Q: The target is the regulatory protein BlaI from Bacillota: MAFYSLSEAEQHIMDYMWAHADQEEIHLNEIMEYMETKGYVWKQQTAYSFVIRLKNKKILSSTKRGKRRYYSVNMSRKEFIAKGVQEYLNLAYDGSLLVFLRSLEGDHGLSEEHKQELQQFVKEQQEKEEKRQKQEESSEKTE

The starting minibinder is: GIEGFKSFEEFYNYYKDRYPYLTRQEFEDLYNILEALPTMLNLDEIDEAVEDFHDNLKGDLDEDQ

Structure prediction before any mutation:
Amino acid sequence: MAFYSLSEAEQHIMDYMWAHADQEEIHLNEIMEYMETKGYVWKQQTAYSFVIRLKNKKILSSTKRGKRRYYSVNMSRKEFIAKGVQEYLNLAYDGSLLVFLRSLEGDHGLSEEHKQELQQFVKEQQEKEEKRQKQEESSEKTE
Amino acid sequence: GIEGFKSFEEFYNYYKDRYPYLTRQEFEDLYNILEALPTMLNLDEIDEAVEDFHDNLKGDLDEDQ
């Protein structure tokens, strides 16, 4: 889980960065101000250590504008969560969805809630595939 | 971690003339930060990290008047 897990402080930073993902690039001082609202009073060197860790994980990137450095997200919160799940699946279960699902079984198999969620997921995937195929067929017929 | 530097002194001597506004203590802080990273940085990644650090700490000092 080296790349797609966050410490408590990193989670706060990313909550801020993801809340501003559609906006301008963010200076370190803005991150520091937000972290103060969470109870972290940091020197710049401390804030930098967390931000470069997030850059090292490829979650943030930086851009120089004039003499100042700004940070932005490389992936959405949804993308980060998905990559973390995929990484965990690969490291813990050799990339096998079936092995993962079997590990969720208790002494009594999957719960009825989990069974229904899985059935719903499969149904949704089938419906998406049917819509995609119909859209492709319609596009091919309209010449 | 840092690839290519055997000591803080080697790291400091490599960068000190390129970044005269960073103090020796600031370089030592940075060296310790980079050594603690979970992945090894190559020289290009270290160069970028030093510039990032400089820009965050000293960027305003280099602004034109």
């Amino acid at each position: 889980m080296a790349f797609y897990s966050l410490s408590e402080a990193e989670q706060h930073i990313m909550d801020y960065m993801w809340a501003h993902a559609d906006q301008e690039e963010i200076h370190l001082n803005e991150i520091m101000e937000y972290m103060e609202t969470k109870g972290y009073v940091w020197k710049q060197q401390t804030a930098y250590s967390f931000v470069i860790r997030l850059k090292n994980k490829k979650i943030l990137s930086s851009t120089k504008r004039g003499k100042r450095r700004y940070y932005s997200v490389n992936m959405s919160r949804k993308e980060f969560i998905a990559k973390g799940v995929q990484e965990y699946l690969n490291l813990a279960y050799d990339g096998s969805l079936l092995v993962f699902l079997r590990s969720l079984e208790g002494d009594h198999g999957l719960s009825e809630e989990h069974k229904q969620e899985l059935q719903q997921f499969v149904k949704e995937q089938q419906e998406k595939e049917e819509k995609r195929q119909k859209q492709e067929e319609s596009s091919e017929k309209t010449e | 971690g840092i690839e290519g530097f055997k000591s803080f002194e080697e790291f400091y001597n490599y960068y000190k003339d390129r970044y005269p506004y960073l103090t020796r203590q600031e370089f030592e802080d940075l060296y310790n930060i980079l050594e603690a990273l979970p992945t090894m940085l190559n020289l290009d990644e270290i160069d970028e990290a030093v510039e990032d650090f400089h820009d965050n700490l000293k960027g305003d000092l280099d602004e034109d008047q």

A: Every structure and outcome here is a computed prediction, and none is a laboratory measurement.

Q: What do the binder mutations L30->A, L34->Y and N56->R do?

A: Predicted binding is far weaker. In the starting binder, helix 2 rests L30 on target Y48, and L34 grazes target I52. In helix 3, N56 lies against target L28 and hydrogen bonds with target Q44 and Y71. Arginine may be too long for that polar site, but the variant has no reliable placement that could confirm this.

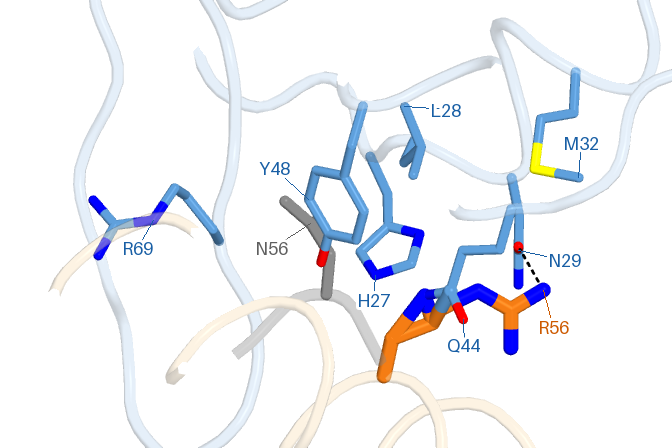
Binder N56->R near target L28, Q44 and Y48, with the old side chain gray, the new one orange and target residues blue. In every panel, a dashed line is a polar contact in that particular model; the text goes by what most predictions agree on, which may be fewer bonds.

Q: What about P38->S in the binder's loop, with E51->Q and G59->E in helix 3?

A: The calculation strongly disfavors them and finds no dependable binding mode. Binder E51 forms salt bridges with target K64 and R69, while P38 only brushes target N56, and G59 target K67. Glutamine lacks the charge for those bridges, though replacing proline and glycine could also alter the backbone.

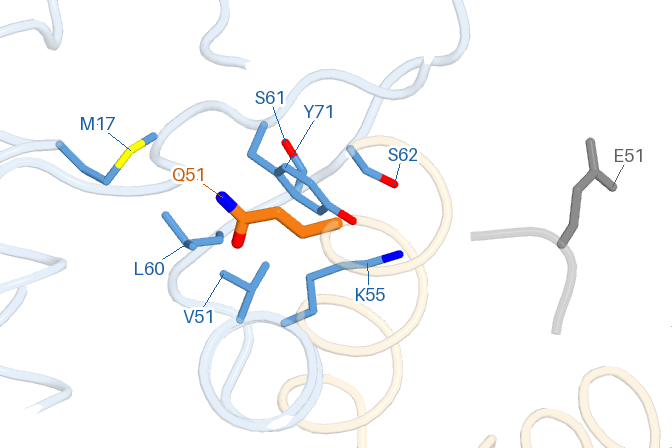
E51->Q overlaid on the baseline pose, with target K55, S62 and Y71.

Q: And E51->S with D55->M?

A: This variant is much less likely to bind, by the model. The two binder acids sit a helical turn apart, and both pair with target K64 and R69. The new contacts are uncertain, but two neutral replacements would plausibly leave that basic patch short of partners.

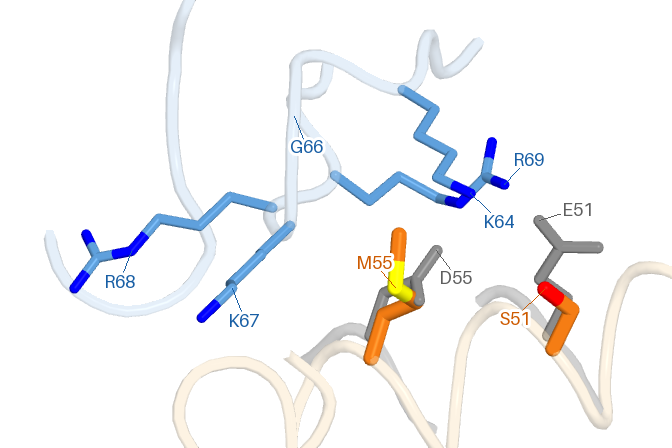
D55->M and E51->S beside target K64, K67, R68 and R69.

Q: How do I33->F and F53->Q fare?

A: The modelled interface deteriorates sharply, leaving no trustworthy arrangement. In the baseline, binder I33 sits against target S49, and binder F53 covers target Q45 and Y48. Phenylalanine may crowd the first site while glutamine removes an aromatic surface from the second.

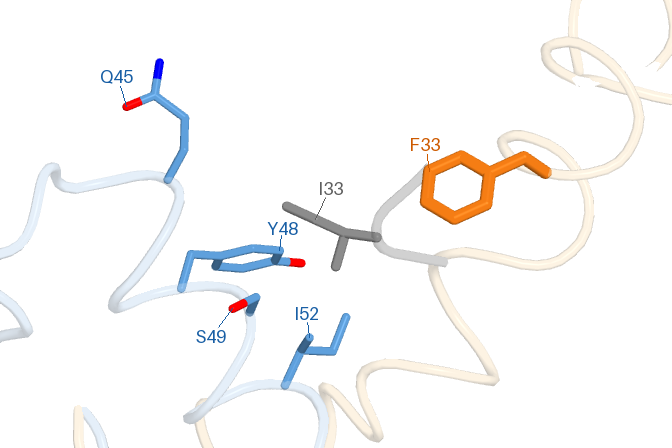
I33->F superimposed on the baseline pose, near target Y48, S49 and I52.

Q: What happens with E26->H, L34->K and E51->T?

A: The variant is predicted to bind far worse, and its position is unresolved. Binder E26 and L34 only skim target Q45 and I52, respectively. Losing the bridges from binder E51 to target K64 and R69 is again a possible cause, as is placing a charged lysine at a hydrophobic position.

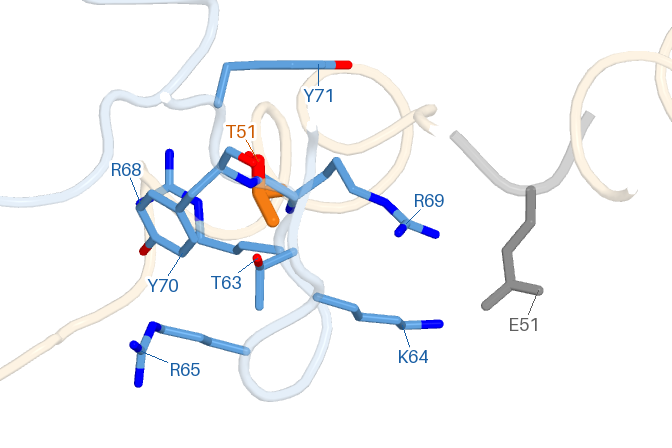
E51->T laid over the baseline pose, with target K64, R69 and Y71.

Q: What do D55->A and D62->A in helix 3 give?

A: Much weaker predicted binding, with no clear fit to the target. Binder D55 bridges to target K64 and R69, and binder D62 lies against target K67. Alanine suits a helix, but offers these basic side chains no opposing charge, which may explain the loss.

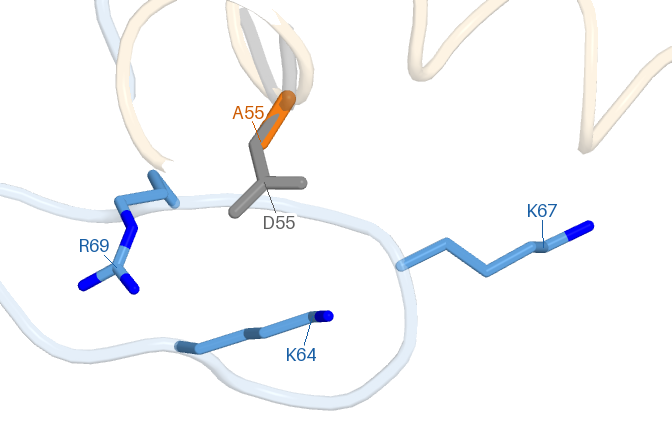
D55->A beside target K64, K67 and R69.

Q: And I2->M, M40->E and E45->Q?

A: Predicted binding is about the same, so the starting design remains the baseline. None of these binder positions touches the target consistently, before or after, which probably explains why even changes of charge are tolerated.

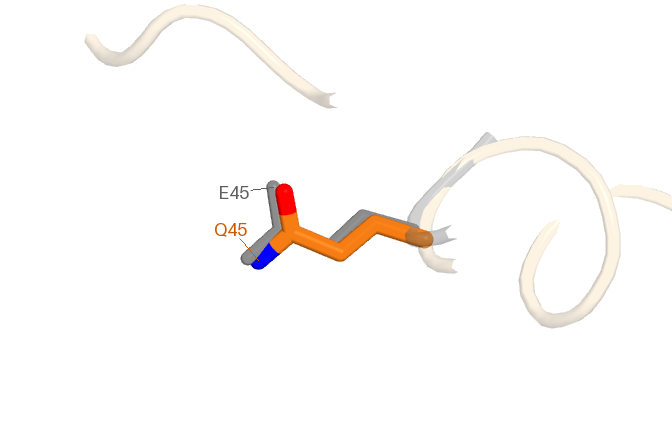
E45->Q, with no target residue near enough to draw.

Q: How does the binder take I33->V, D52->P and D60->Y?

A: The combination is heavily disfavored by the calculation, and no convincing complex emerges. Binder D52 normally bridges to target K55 and R69, D60 pairs with target R68, and I33 meets target S49. Proline probably distorts helix 3, but the variant also removes two charges and shortens a packing side chain.

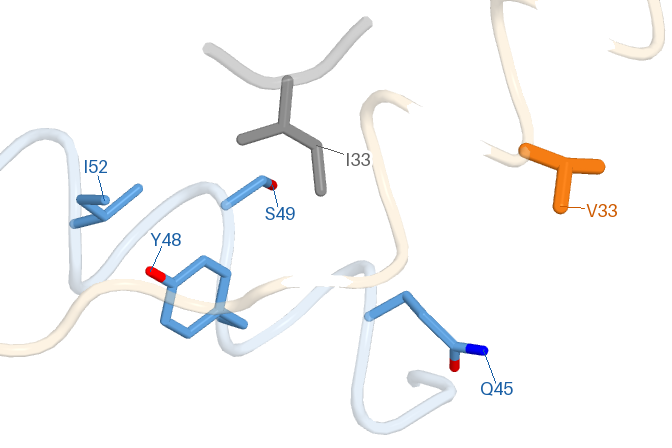
I33->V overlaid on the baseline pose, near target Y48, S49 and I52.

Q: What about E48->D, L57->A and D60->M?

A: This variant is predicted to bind worse. Binder D48 keeps the salt bridge to target K55. However, A57 only grazes target Q44 where leucine rested on target Q45, and M60 trades the bridge to target R68 for packing against target H27 and N29.

Elsewhere, binder L30 loses its packing against target Y48. New contacts, including a bridge from binder E45 to target K58, apparently do not compensate.

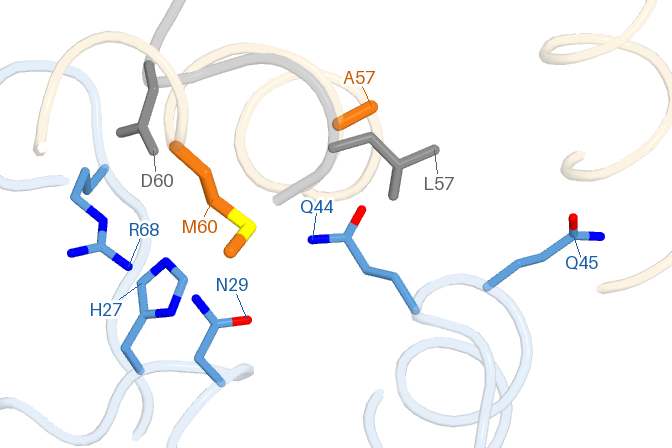
D60->M and L57->A with target H27, N29, Q44, Q45 and R68.

Q: And E45->Q, D52->E and F53->Y?

A: Predicted binding is stronger, and this becomes the baseline. Binder E52, one carbon longer than aspartate, keeps the bridge to target K55 and gains hydrogen bonds to target Y48, S62 and Y71. It still lies against target R69, though without the salt bridge.

Binder Y53 covers target Q45 and Y48 as phenylalanine did, and binder position 45 still makes no lasting contact. The reach of E52 is the likeliest explanation, although that mutation is not tested alone.

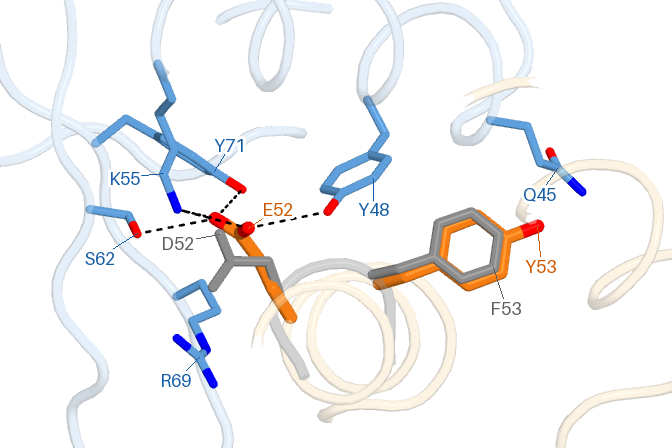
D52->E and F53->Y among target Q45, Y48, K55, S62, R69 and Y71.

Q: From that baseline, what do L34->R and E48->K do?

A: The model makes binding much less likely and cannot place the variant reliably. In this baseline, binder E48 pairs with target R69, so lysine would be expected to turn attraction into repulsion. Arginine adds another positive charge where binder L34 lightly touches the hydrophobic target I52.

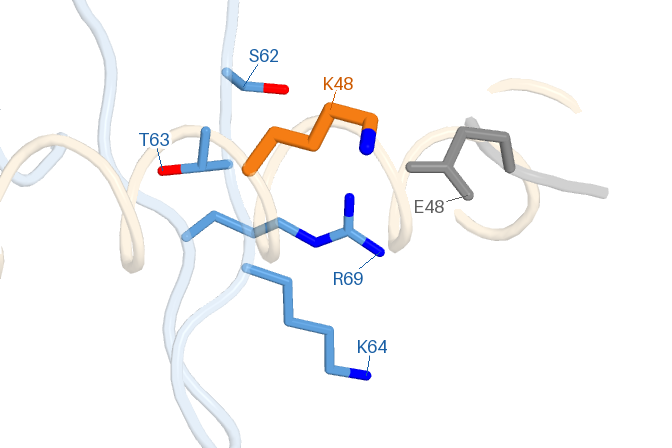
E48->K superimposed on the baseline pose, with target S62, K64 and R69.

Q: What about the loop mutations K6->E, P38->E and T39->S?

A: Predicted binding weakens greatly, and the new contacts are uncertain. Binder K6 has no regular partner on the target, but P38 brushes target N56, and T39 both hydrogen bonds and packs with it. Losing proline's rigidity or threonine's methyl group may loosen this loop.

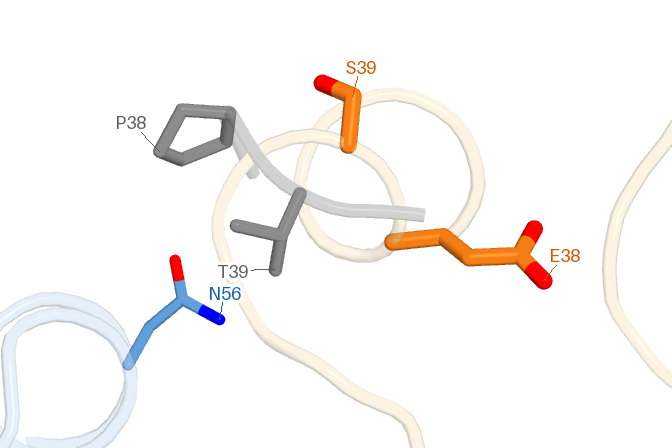
T39->S and P38->E laid over the baseline pose, beside target N56.

Q: How do L34->F and L37->A fare?

A: The calculation strongly disfavors the pair and settles on no binding mode. Binder L37 nestles against target I52 and R53, a surface that alanine is probably too short to cover. A bulkier residue at binder position 34, at the edge of target I52, may add its own strain.

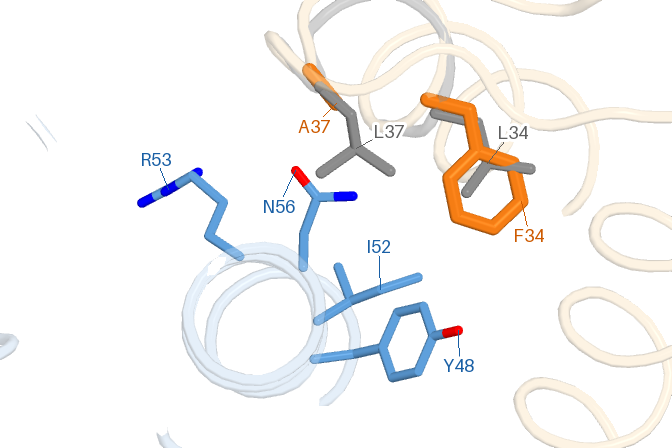
L37->A and L34->F overlaid on the baseline pose, with target I52, R53 and N56.

Q: And M40->P with E48->D?

A: The modelled interface improves, and both mutations join the baseline. Binder D48 bridges to target K55 and R69, where glutamate reached only R69. Binder P40 makes no consistent contact itself, but nearby P38 now rests on target N56, and T39 switches to a backbone hydrogen bond with that residue.

Proline may steady the loop, and the shorter acid may fit better here. Neither can take sole credit, especially as E48->D also appears in an earlier, disfavored variant.

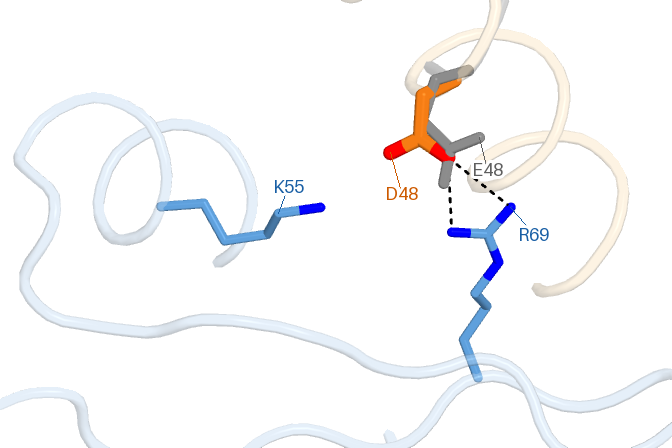
E48->D with target K55 and R69.

Q: What happens with D29->Q and Y53->F?

A: The modelled interface holds about level, and the baseline stays. Binder Q29 turns a glancing contact with target Q45 into a hydrogen bond, while binder E52 loses its bond to target S62. Either ring at binder position 53 covers target Q45 and Y48, suggesting that the ring matters more than the hydroxyl.

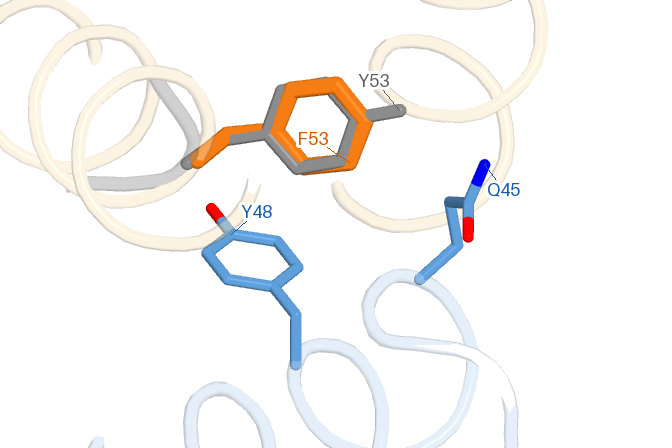
Y53->F against target Q45 and Y48.

Q: What about E51->Q, D55->Y and L57->N?

A: The variant is predicted to bind far worse, with no dependable geometry. It removes both binder acids that pair with target K64, along with their bridges to target R69. It also puts a polar amide where binder L57 lies along target Q44 and Q45. Lost charge and lost packing could both contribute.

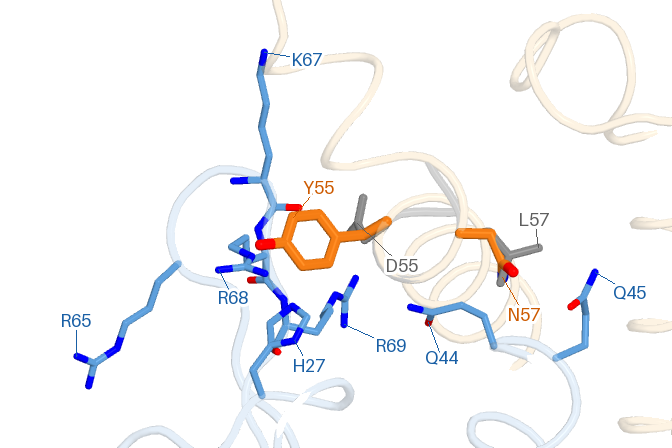
D55->Y and L57->N superimposed on the baseline pose, with target Q44, Q45, K67 and R69.

Q: How do L37->T and E52->S compare with the baseline?

A: The modelled interface deteriorates greatly. Binder L37 spans target I52, R53 and N56, but threonine holds none of them, and binder P38 and T39 lose their grip on target N56. Binder S52 hydrogen bonds to target Y48 and touches target R69, but gives up the bridge to target K55 and the bonds to target S62 and Y71.

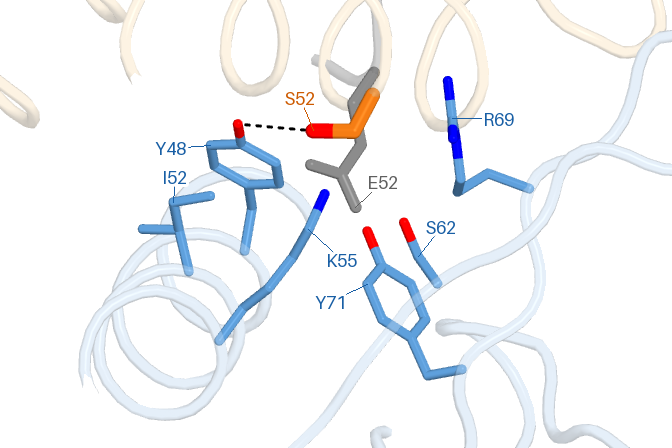
E52->S among target Y48, K55, S62, R69 and Y71.

Q: And L37->S with A49->M?

A: Predicted binding is far weaker. Binder M49 keeps the backbone hydrogen bond to target Y48 and adds packing against target I52. Yet binder S37 loses leucine's contacts, and the neighboring loop again releases target N56. This suggests that binder L37 anchors the loop.

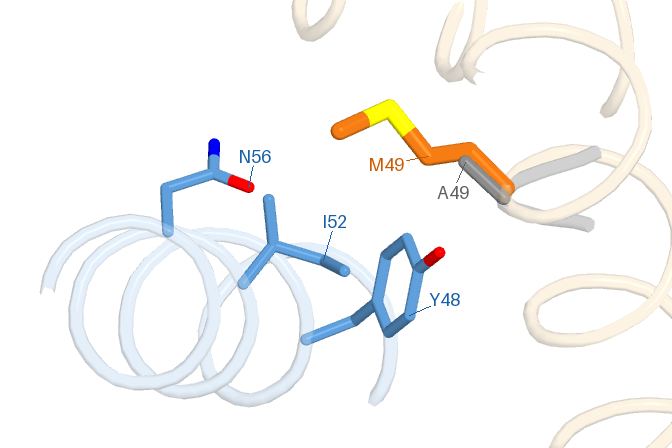
A49->M near target Y48, I52 and N56.

Q: Which design comes out best overall?

A: The one carrying M40->P, E45->Q, E48->D, D52->E and F53->Y. It is predicted to bind far better than the start, with a confidently modelled interface.

Its sequence is: GIEGFKSFEEFYNYYKDRYPYLTRQEFEDLYNILEALPTPLNLDQIDDAVEEYHDNLKGDLDEDQ

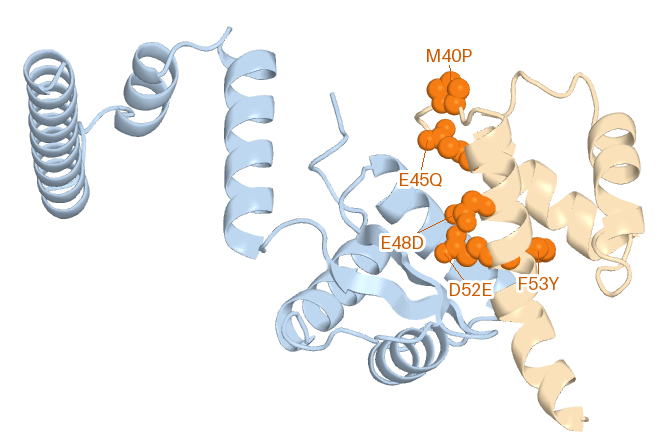
The whole final complex, with the target pale blue, the binder pale orange and side chains that differ from the start as orange spheres.

Q: What does this target want from a binder?

A: The predictions favor an acidic face on helix 3. Binder D48, E51, E52 and D55 meet the basic patch of target K55, K64 and R69, with E52 also reaching target S62 and Y71. Further along, binder D60 and D62 pair with target R68 and K67, respectively.

Beside those charges, they favor close packing: an aromatic ring at binder position 53 against target Q45 and Y48, I33 against target Y48 and S49, and L57 along target Q44 and Q45. In the binder's loop, L37 covers target I52 and R53, while P38 and T39 hold target N56.

The calculation disfavors variants that neutralize binder E51 or D55, reverse the charge at 48, put proline or serine at 52, or shrink L37. Those mutations always come with others, so the best-supported advice rests on the repeated patterns: keep the acids at binder positions 51 and 55, and the leucine at 37.